Tuning a minibinder against a DUF2513 protein

The starting design is a 92-residue minibinder that rests its first and third helices against a DUF2513 domain-containing protein from an unclassified Megasphaera. The structures and outcomes here are all computer predictions, not laboratory measurements.

Target sequence: MRINMDLLRNILLDVADCPAPIVGNSHCFTYPQTSQAEINYHIYLLVNQGYLSGIDASSKTDPYYYLNIGLTLTGQSFLDSVSDDTVWKKTKSYMKEHAIELSFKAISFVATHISTT

Starting binder: SRLQYNAKMNLDELKRRLDKIEEEAKDDEEMKEEIKEFKKQLAELQKRFDENEAKGEGPDEEEYVEIMEELSEVALKMHEVKKEYKEREENQ

Predicted complex (target, then binder):
Amino acid sequence: MRINMDLLRNILLDVADCPAPIVGNSHCFTYPQTSQAEINYHIYLLVNQGYLSGIDASSKTDPYYYLNIGLTLTGQSFLDSVSDDTVWKKTKSYMKEHAIELSFKAISFVATHISTT
Amino acid sequence: SRLQYNAKMNLDELKRRLDKIEEEAKDDEEMKEEIKEFKKQLAELQKRFDENEAKGEGPDEEEYVEIMEELSEVALKMHEVKKEYKEREENQ
Repeated sequence: MRINMDLLRNILLDVADCPAPIVGNSHCFTYPQTSQAEINYHIYLLVNQGYLSGIDASSKTDPYYYLNIGLTLTGQSFLDSVSDDTVWKKTKSYMKEHAIELSFKAISFVATHISTT
Repeated sequence: SRLQYNAKMNLDELKRRLDKIEEEAKDDEEMKEEIKEFKKQLAELQKRFDENEAKGEGPDEEEYVEIMEELSEVALKMHEVKKEYKEREENQ
């Protein structure tokens, strides 16, 4: 499954926009033209990175399922670096043009570079 | 509102999850009592959600926050109960 940078950001934005500290479980997220399996995997990537909190309730039939999803301080900091749409578009373009390998560290580094120059 | 959307999605998902637990543990009498209690709690939260939706002055956003908090507690309890059931089944 290919990683979708926009899906990572959209999940973080949705969690951050919720006034409650806990948004729900993995199946509470839905997006047009996006399978639940893809969404759940991207939530897993964010939880594993420490950008989202959650309780691992994964099973054989639901391999990437988290309860009680919330935003962490480090997730907030990452989102702040990429929340501006202009910065985000330039970050994606820069990484593509320079064949930069996708990672959260690379995204944050490039986004910060764009914002300061 | 984002809170209204999230509360509705959480209610619907926990009901679906509880139905799945009920089917998996349909032959366990101890689980039947736990499931009955969870159904009661989710039904009460659904009623609170529906009553907030129907308020003449418009929904109270703080009520959605409270519903979300209680749903989070129910979700954790359901997970713990399912986990105990699975451990019990493996030791048989």

The site is mostly loops. Binder helix 1 runs from the target's Asp14 past Val23 and Cys28 to Tyr65 and Thr61, while helix 3 covers the target's Ile22, Ile55, Ala57 and Leu67. Each candidate carries mutations in the binder and is compared with the reference, the best design so far.

What happens on changing arginine 2 to asparagine? Arg2, at the start of helix 1, forms a salt bridge with the target's Asp14. The candidate is predicted to bind much more weakly and has no reliable pose. Asparagine is shorter and uncharged, so losing that ion pair is the likely cause.

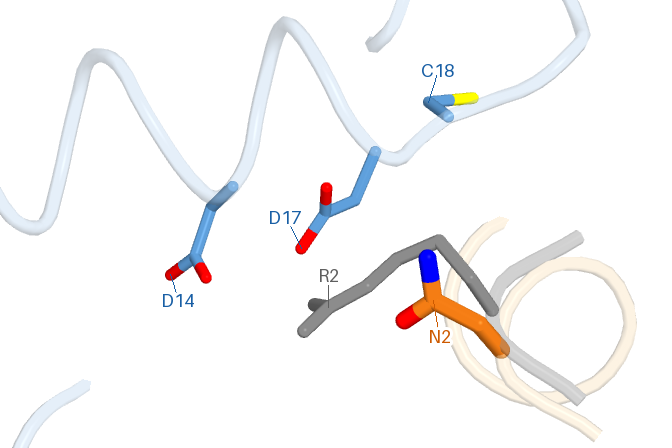
Arginine 2 to asparagine, overlaid on the reference pose near target Asp14, with the old side chain gray, the new one orange and target residues blue. Only one of the repeated predictions is pictured each time, with dashes for its possible hydrogen bonds; some don't hold up in repeat predictions, and the text doesn't count them.

What about arginine 2 to glutamine, glutamate 13 to isoleucine and leucine 14 to methionine? Besides Arg2's salt bridge, this involves Glu13, which hydrogen-bonds to target His27 and Tyr65, and Leu14, which grazes target Asn25. Predicted binding is far worse, again without a dependable pose. Two polar anchors go at once, and either loss could matter.

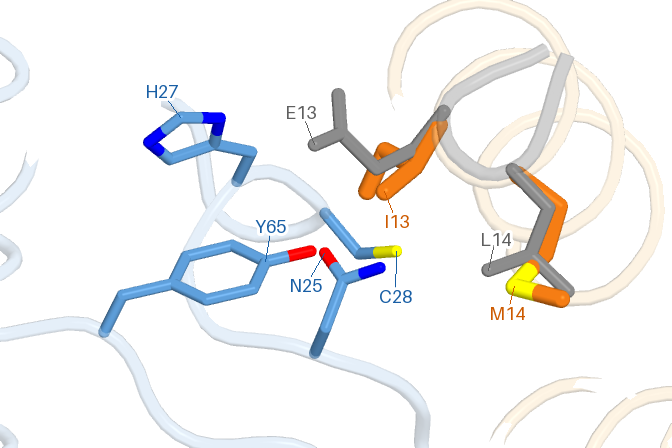
Glutamate 13 to isoleucine and leucine 14 to methionine, overlaid on the reference pose near target Asn25, His27 and Tyr65.

How do methionine 9 to tryptophan, arginine 17 to leucine and serine 72 to tyrosine fare? Met9 lies against target Cys28, Arg17 brushes target Ala57, Tyr65 and Leu67, and Ser72 in helix 3 meets target Ile22 and Asn68. This candidate is expected to bind much worse, and its placement is uncertain. The two large rings may crowd the interface, though no mutation can be singled out.

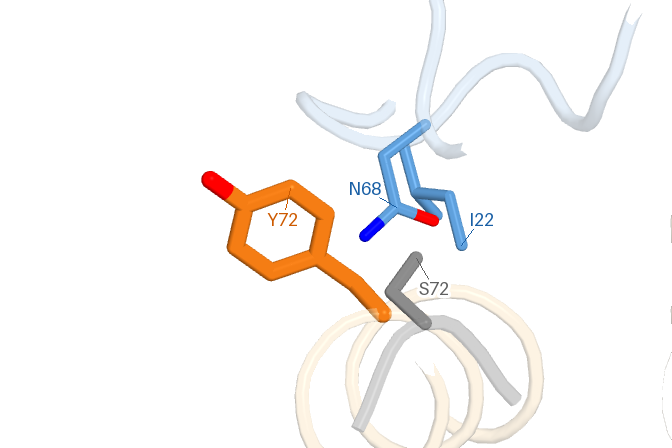
Serine 72 to tyrosine beside target Ile22 and Asn68.

What does glutamate 13 to aspartate do? Glu13 rests on target Asn25 and His27 and hydrogen-bonds to His27 and Tyr65. The candidate is predicted to bind much more tightly and becomes the reference. Asp13 keeps both hydrogen bonds and adds one to Asn25, while binder Arg16 and Lys20 gain salt bridges to target Asp62. An acid one carbon shorter probably lets the helix settle closer.

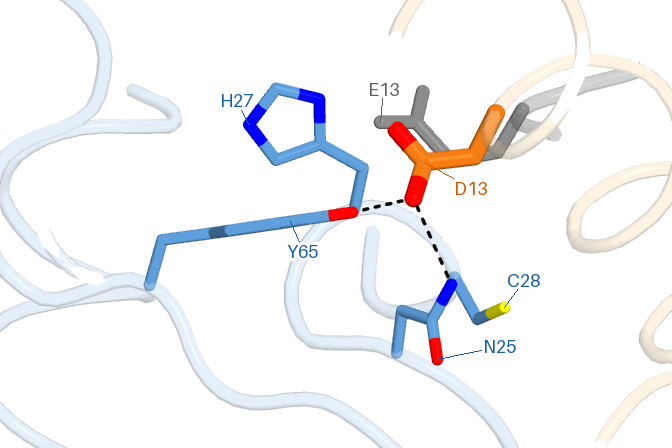
Glutamate 13 to aspartate among target Asn25, His27 and Tyr65.

And aspartate 13 to arginine with leucine 76 to phenylalanine? Asp13 makes those three hydrogen bonds, while Leu76 in helix 3 only skims target Ile55 and Asn68. The pair is predicted to bind far more weakly, with no convincing pose. A long, positive side chain seems ill suited to aspartate's spot, although the phenylalanine may contribute.

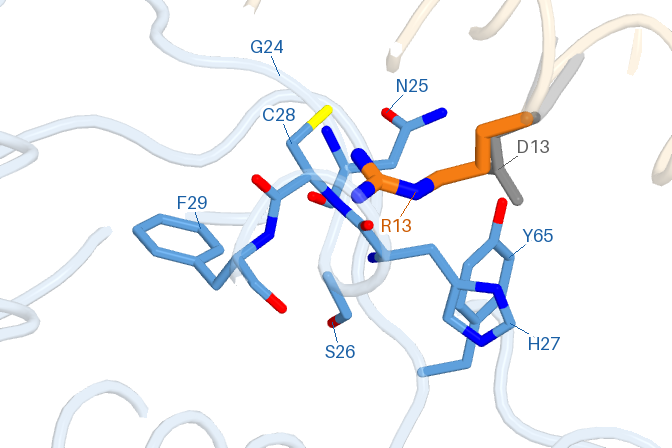
Aspartate 13 to arginine, overlaid on the reference pose near target Asn25, His27 and Tyr65.

What comes of asparagine 6 to tryptophan and asparagine 10 to serine? Asn6 hardly reaches target Cys18, Val23 and Cys28, and Asn10 hydrogen-bonds to the target backbone at Val23 and Asn25. The candidate is predicted to bind better, so both mutations carry forward. Trp6 spreads over target Asp14, Cys18, Ile22, Cys28 and Phe29, and Ser10 touches Val23. Covering this largely nonpolar patch plausibly outweighs the lost hydrogen bonds, though the two mutations are not separated.

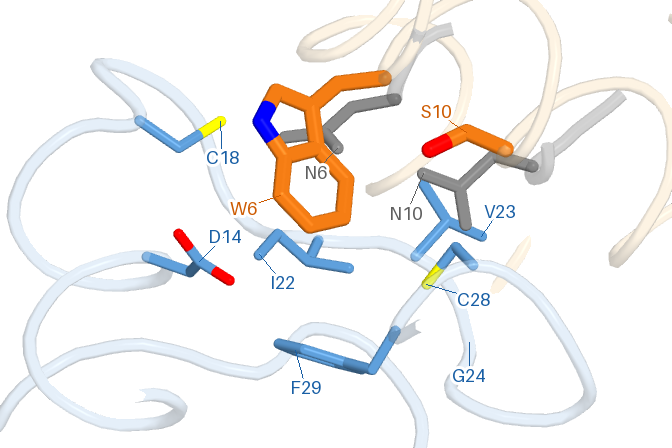
Asparagine 6 to tryptophan and asparagine 10 to serine near target Cys18, Ile22, Val23, Cys28 and Phe29.

How about tryptophan 6 to methionine, methionine 9 to arginine and valine 81 to alanine? Trp6 covers that patch, Met9 touches target Cys28, and Val81 has no consistent target partner. Predicted binding weakens. Met6 reaches only target Val23, Arg9 stays on Cys28, and Ala81 remains out of contact. Reduced coverage at position 6 is a reasonable suspect.

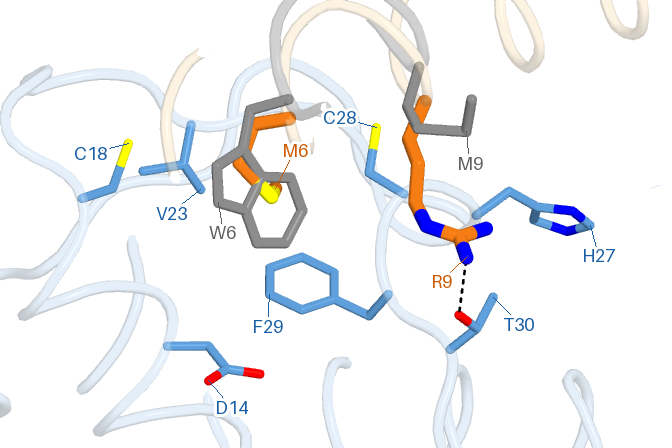
Tryptophan 6 to methionine and methionine 9 to arginine near target Val23, Cys28 and Phe29.

What follows from serine 10 to isoleucine and lysine 83 to glutamine? Ser10 sits against target Val23, and Lys83 makes no lasting contact. The candidate is predicted to bind about as well, and the reference stays. Ile10 meets target Gly24 and Cys28, but binder Trp6 trades target Asp14 and Ile22 for Val23, so gains and losses may cancel.

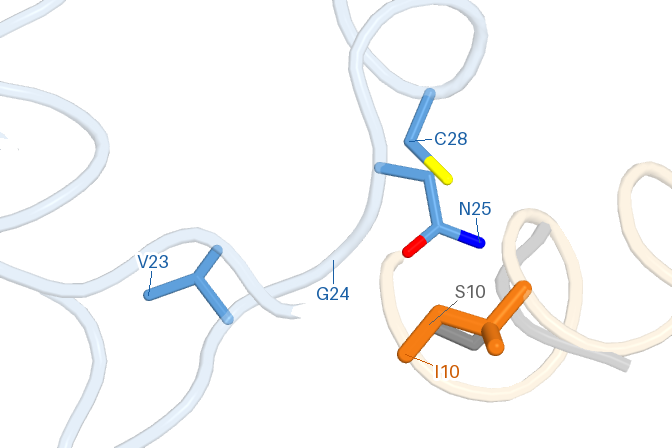
Serine 10 to isoleucine beside target Val23, Gly24 and Cys28.

What about leucine 14 to tyrosine with serine 72 to histidine? In this reference, Leu14 touches target Val23, while Ser72 lies on target Pro21 and has a backbone hydrogen bond with Asn68. Together they are predicted to bind worse. Tyr14 moves to target Asn25, and His72 to Ile22 and Asn68, keeping the hydrogen bond. Nearby contacts reshuffle without clearly explaining the decline.

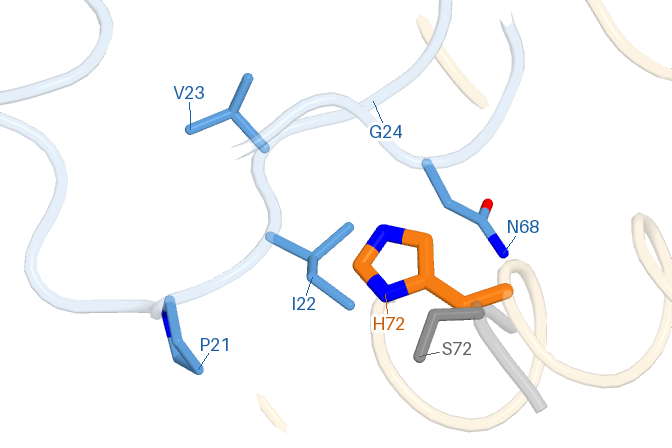
Serine 72 to histidine near target Pro21, Ile22 and Asn68.

How does arginine 17 to tyrosine do alone? Arg17 leans on target Tyr65. Predicted binding is essentially unchanged, and the mutation is set aside. The ring adds target Ala57 and Leu67, but binder Lys20 loses its salt bridge to target Asp62 and Trp6 lets go of target Ile22, perhaps offsetting the gain.

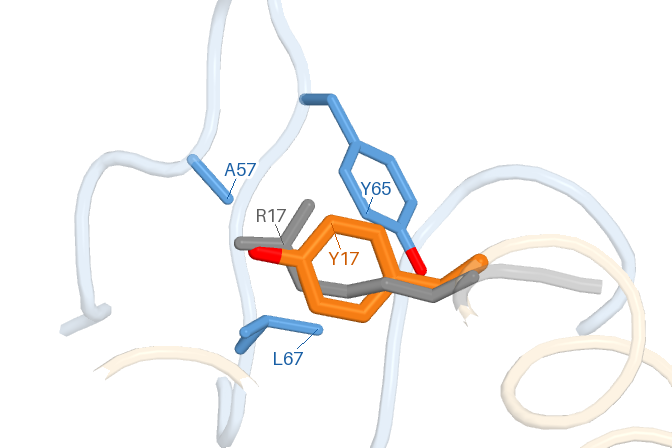
Arginine 17 to tyrosine beside target Ala57, Tyr65 and Leu67.

What if the only mutation is tryptophan 6 to tyrosine? Trp6 spans target Asp14, Cys18, Ile22, Cys28 and Phe29. This candidate is predicted to bind more weakly. Tyr6 retains just Cys18 and Ile22, and binder Arg16 loses target Ser26 and Asp62. A single ring seems too small to cover the patch.

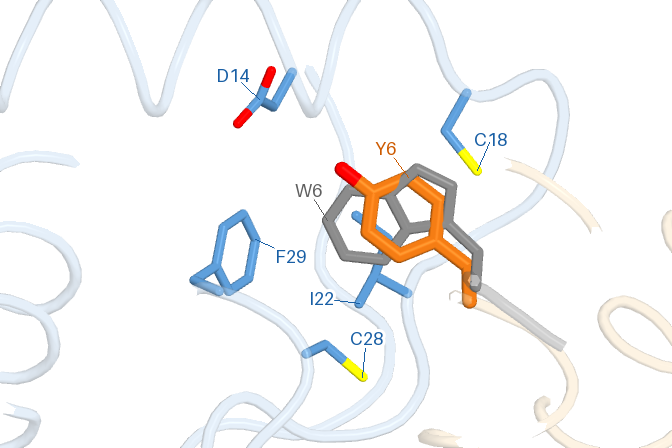
Tryptophan 6 to tyrosine near target Cys18, Ile22, Cys28 and Phe29.

What happens with serine 10 to isoleucine, arginine 17 to tyrosine and leucine 76 to glutamine? Ser10 touches target Val23, Arg17 touches target Tyr65, and Leu76 just brushes target Ile55 and Asn68. The trio is predicted to bind more tightly and becomes the reference. Ile10 meets target Gly24, Tyr17 covers Ala57, Tyr65 and Leu67, and Gln76 settles on Ile55. Binder Trp6 shifts to target Val23, Cys28 and Phe29. The first two mutations appeared earlier without benefit, so the gain could come from Gln76 or from the combination.

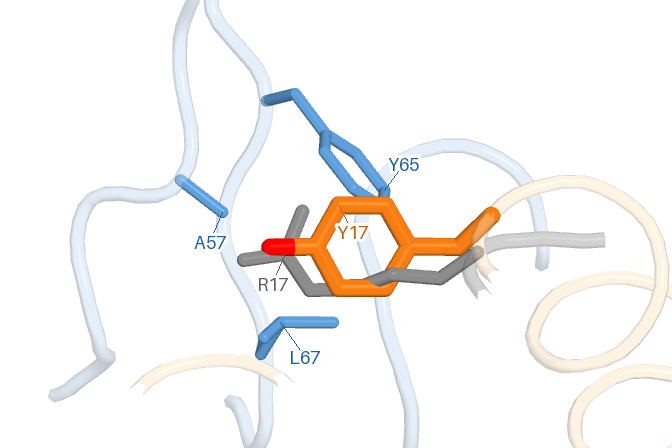
Arginine 17 to tyrosine with target Ala57, Tyr65 and Leu67.

And tyrosine 17 to histidine with alanine 75 to proline? Tyr17 covers target Ala57, Tyr65 and Leu67, and Ala75 also touches Leu67. The candidate is expected to bind worse. His17 keeps only Tyr65, and although Pro75 adds target Asn68, binder Gln76 and His79 lose contacts. Proline may distort helix 3, and the smaller ring may also cost something.

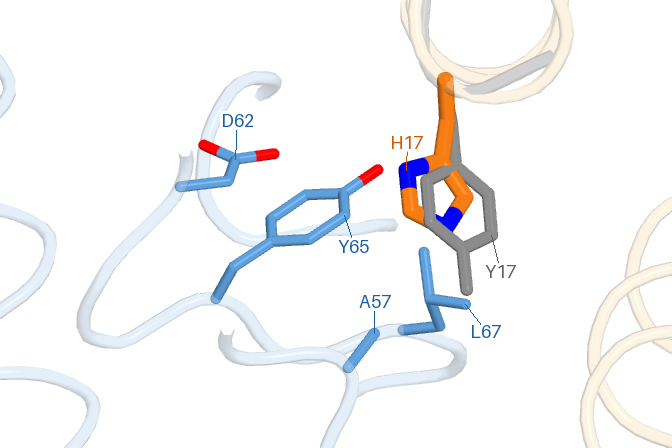
Tyrosine 17 to histidine near target Ala57, Tyr65 and Leu67.

How do lysine 20 to arginine and alanine 75 to arginine fare? Lys20 hydrogen-bonds to the backbone of target Thr61, and Ala75 sits against target Leu67. Predicted binding falls sharply, leaving no trustworthy pose. Arginine may not fit alanine's nonpolar niche, but neither mutation is tested alone.

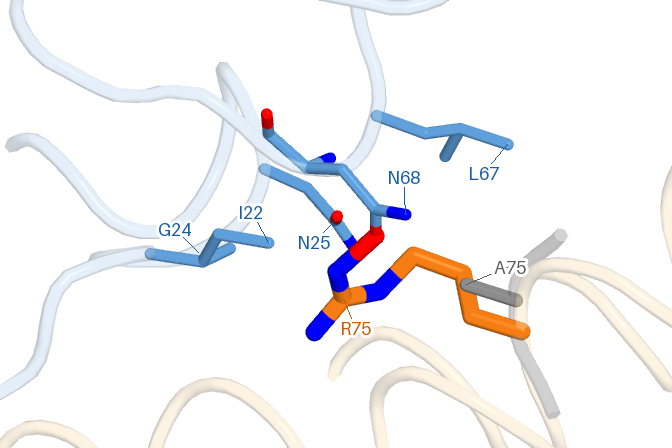
Alanine 75 to arginine near target Leu67 and Asn68.

What does aspartate 13 to glycine do? Asp13 now hydrogen-bonds to target Asn25 and Tyr65. The candidate is predicted to bind much more weakly. Gly13 scarcely reaches either, and binder Arg16, Tyr17 and Lys20 each lose a contact. The aspartate appears to position this whole stretch, and glycine may also loosen the helix.

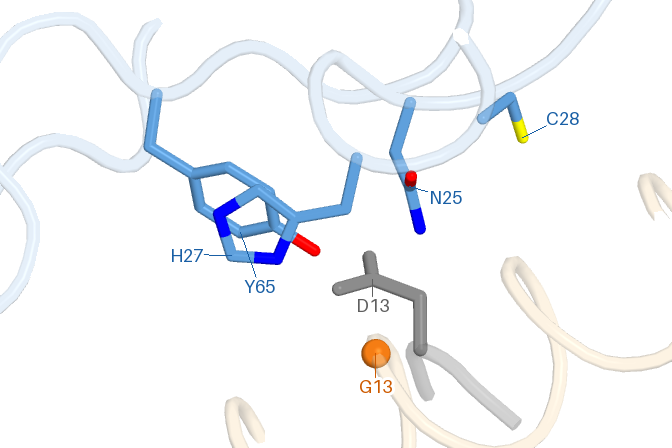
Aspartate 13 to glycine beside target Asn25, His27 and Tyr65.

What comes of tryptophan 6 to phenylalanine, methionine 68 to tryptophan and glutamine 76 to leucine? Trp6 touches target Val23, Cys28 and Phe29, Met68 in helix 3 touches target Ala20 and Val23, and Gln76 rests on target Ile55. This candidate is predicted to bind far worse. Phe6 swaps Phe29 for Cys18, Leu76 slips back from Ile55, and Trp68 lies along target Ala20 to Ile22, hydrogen-bonding to the backbone. Binder Tyr5 loses its hydrogen bond to target Thr30. These shifts do not readily explain so large a drop.

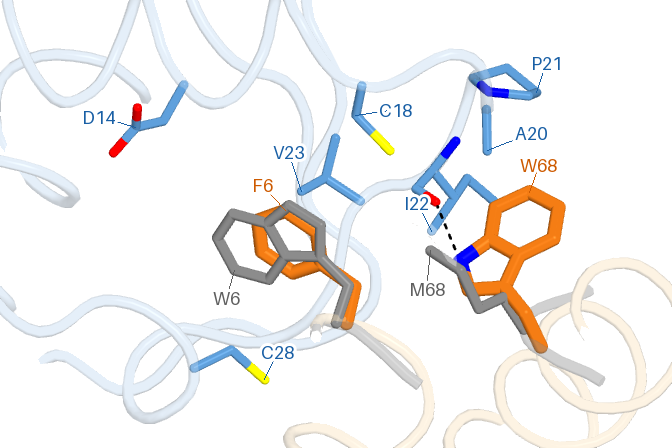
Tryptophan 6 to phenylalanine and methionine 68 to tryptophan near target Cys18, Ala20, Ile22, Val23 and Cys28.

The best design overall carries Trp6, Ile10, Asp13, Tyr17 and Gln76. It has a confidently modelled interface and is predicted to bind much more tightly than the start.

Final binder: SRLQYWAKMILDDLKRYLDKIEEEAKDDEEMKEEIKEFKKQLAELQKRFDENEAKGEGPDEEEYVEIMEELSEVAQKMHEVKKEYKEREENQ

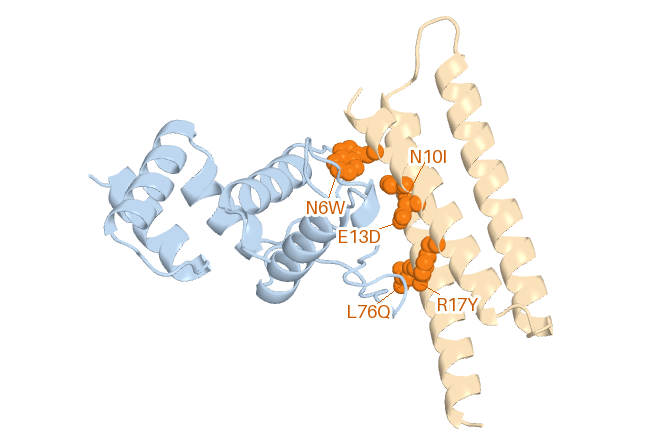
The final complex, with the target pale blue, the binder pale orange and side chains that differ from the start as orange spheres.

For this target, the predictions favor a short acid at binder position 13, facing target Asn25 and Tyr65, arginine at 2 for target Asp14, and tryptophan at 6 over target Cys28 and Phe29. Binder Ile10, Tyr17 and Gln76 are favored as a set, supported by Arg16 pairing with target Asp62 and Lys20 reaching Thr61. Along helix 3, the best design keeps Met68, a small Ser72 and Ala75, and His79 against the target's nonpolar loop residues.

The predictions argue most directly against removing the charge at 2, stripping the side chain at 13 or shrinking the ring at 6. Bulky replacements at 68, 72 and 75, and proline at 75, also look risky, though each appears only alongside other mutations.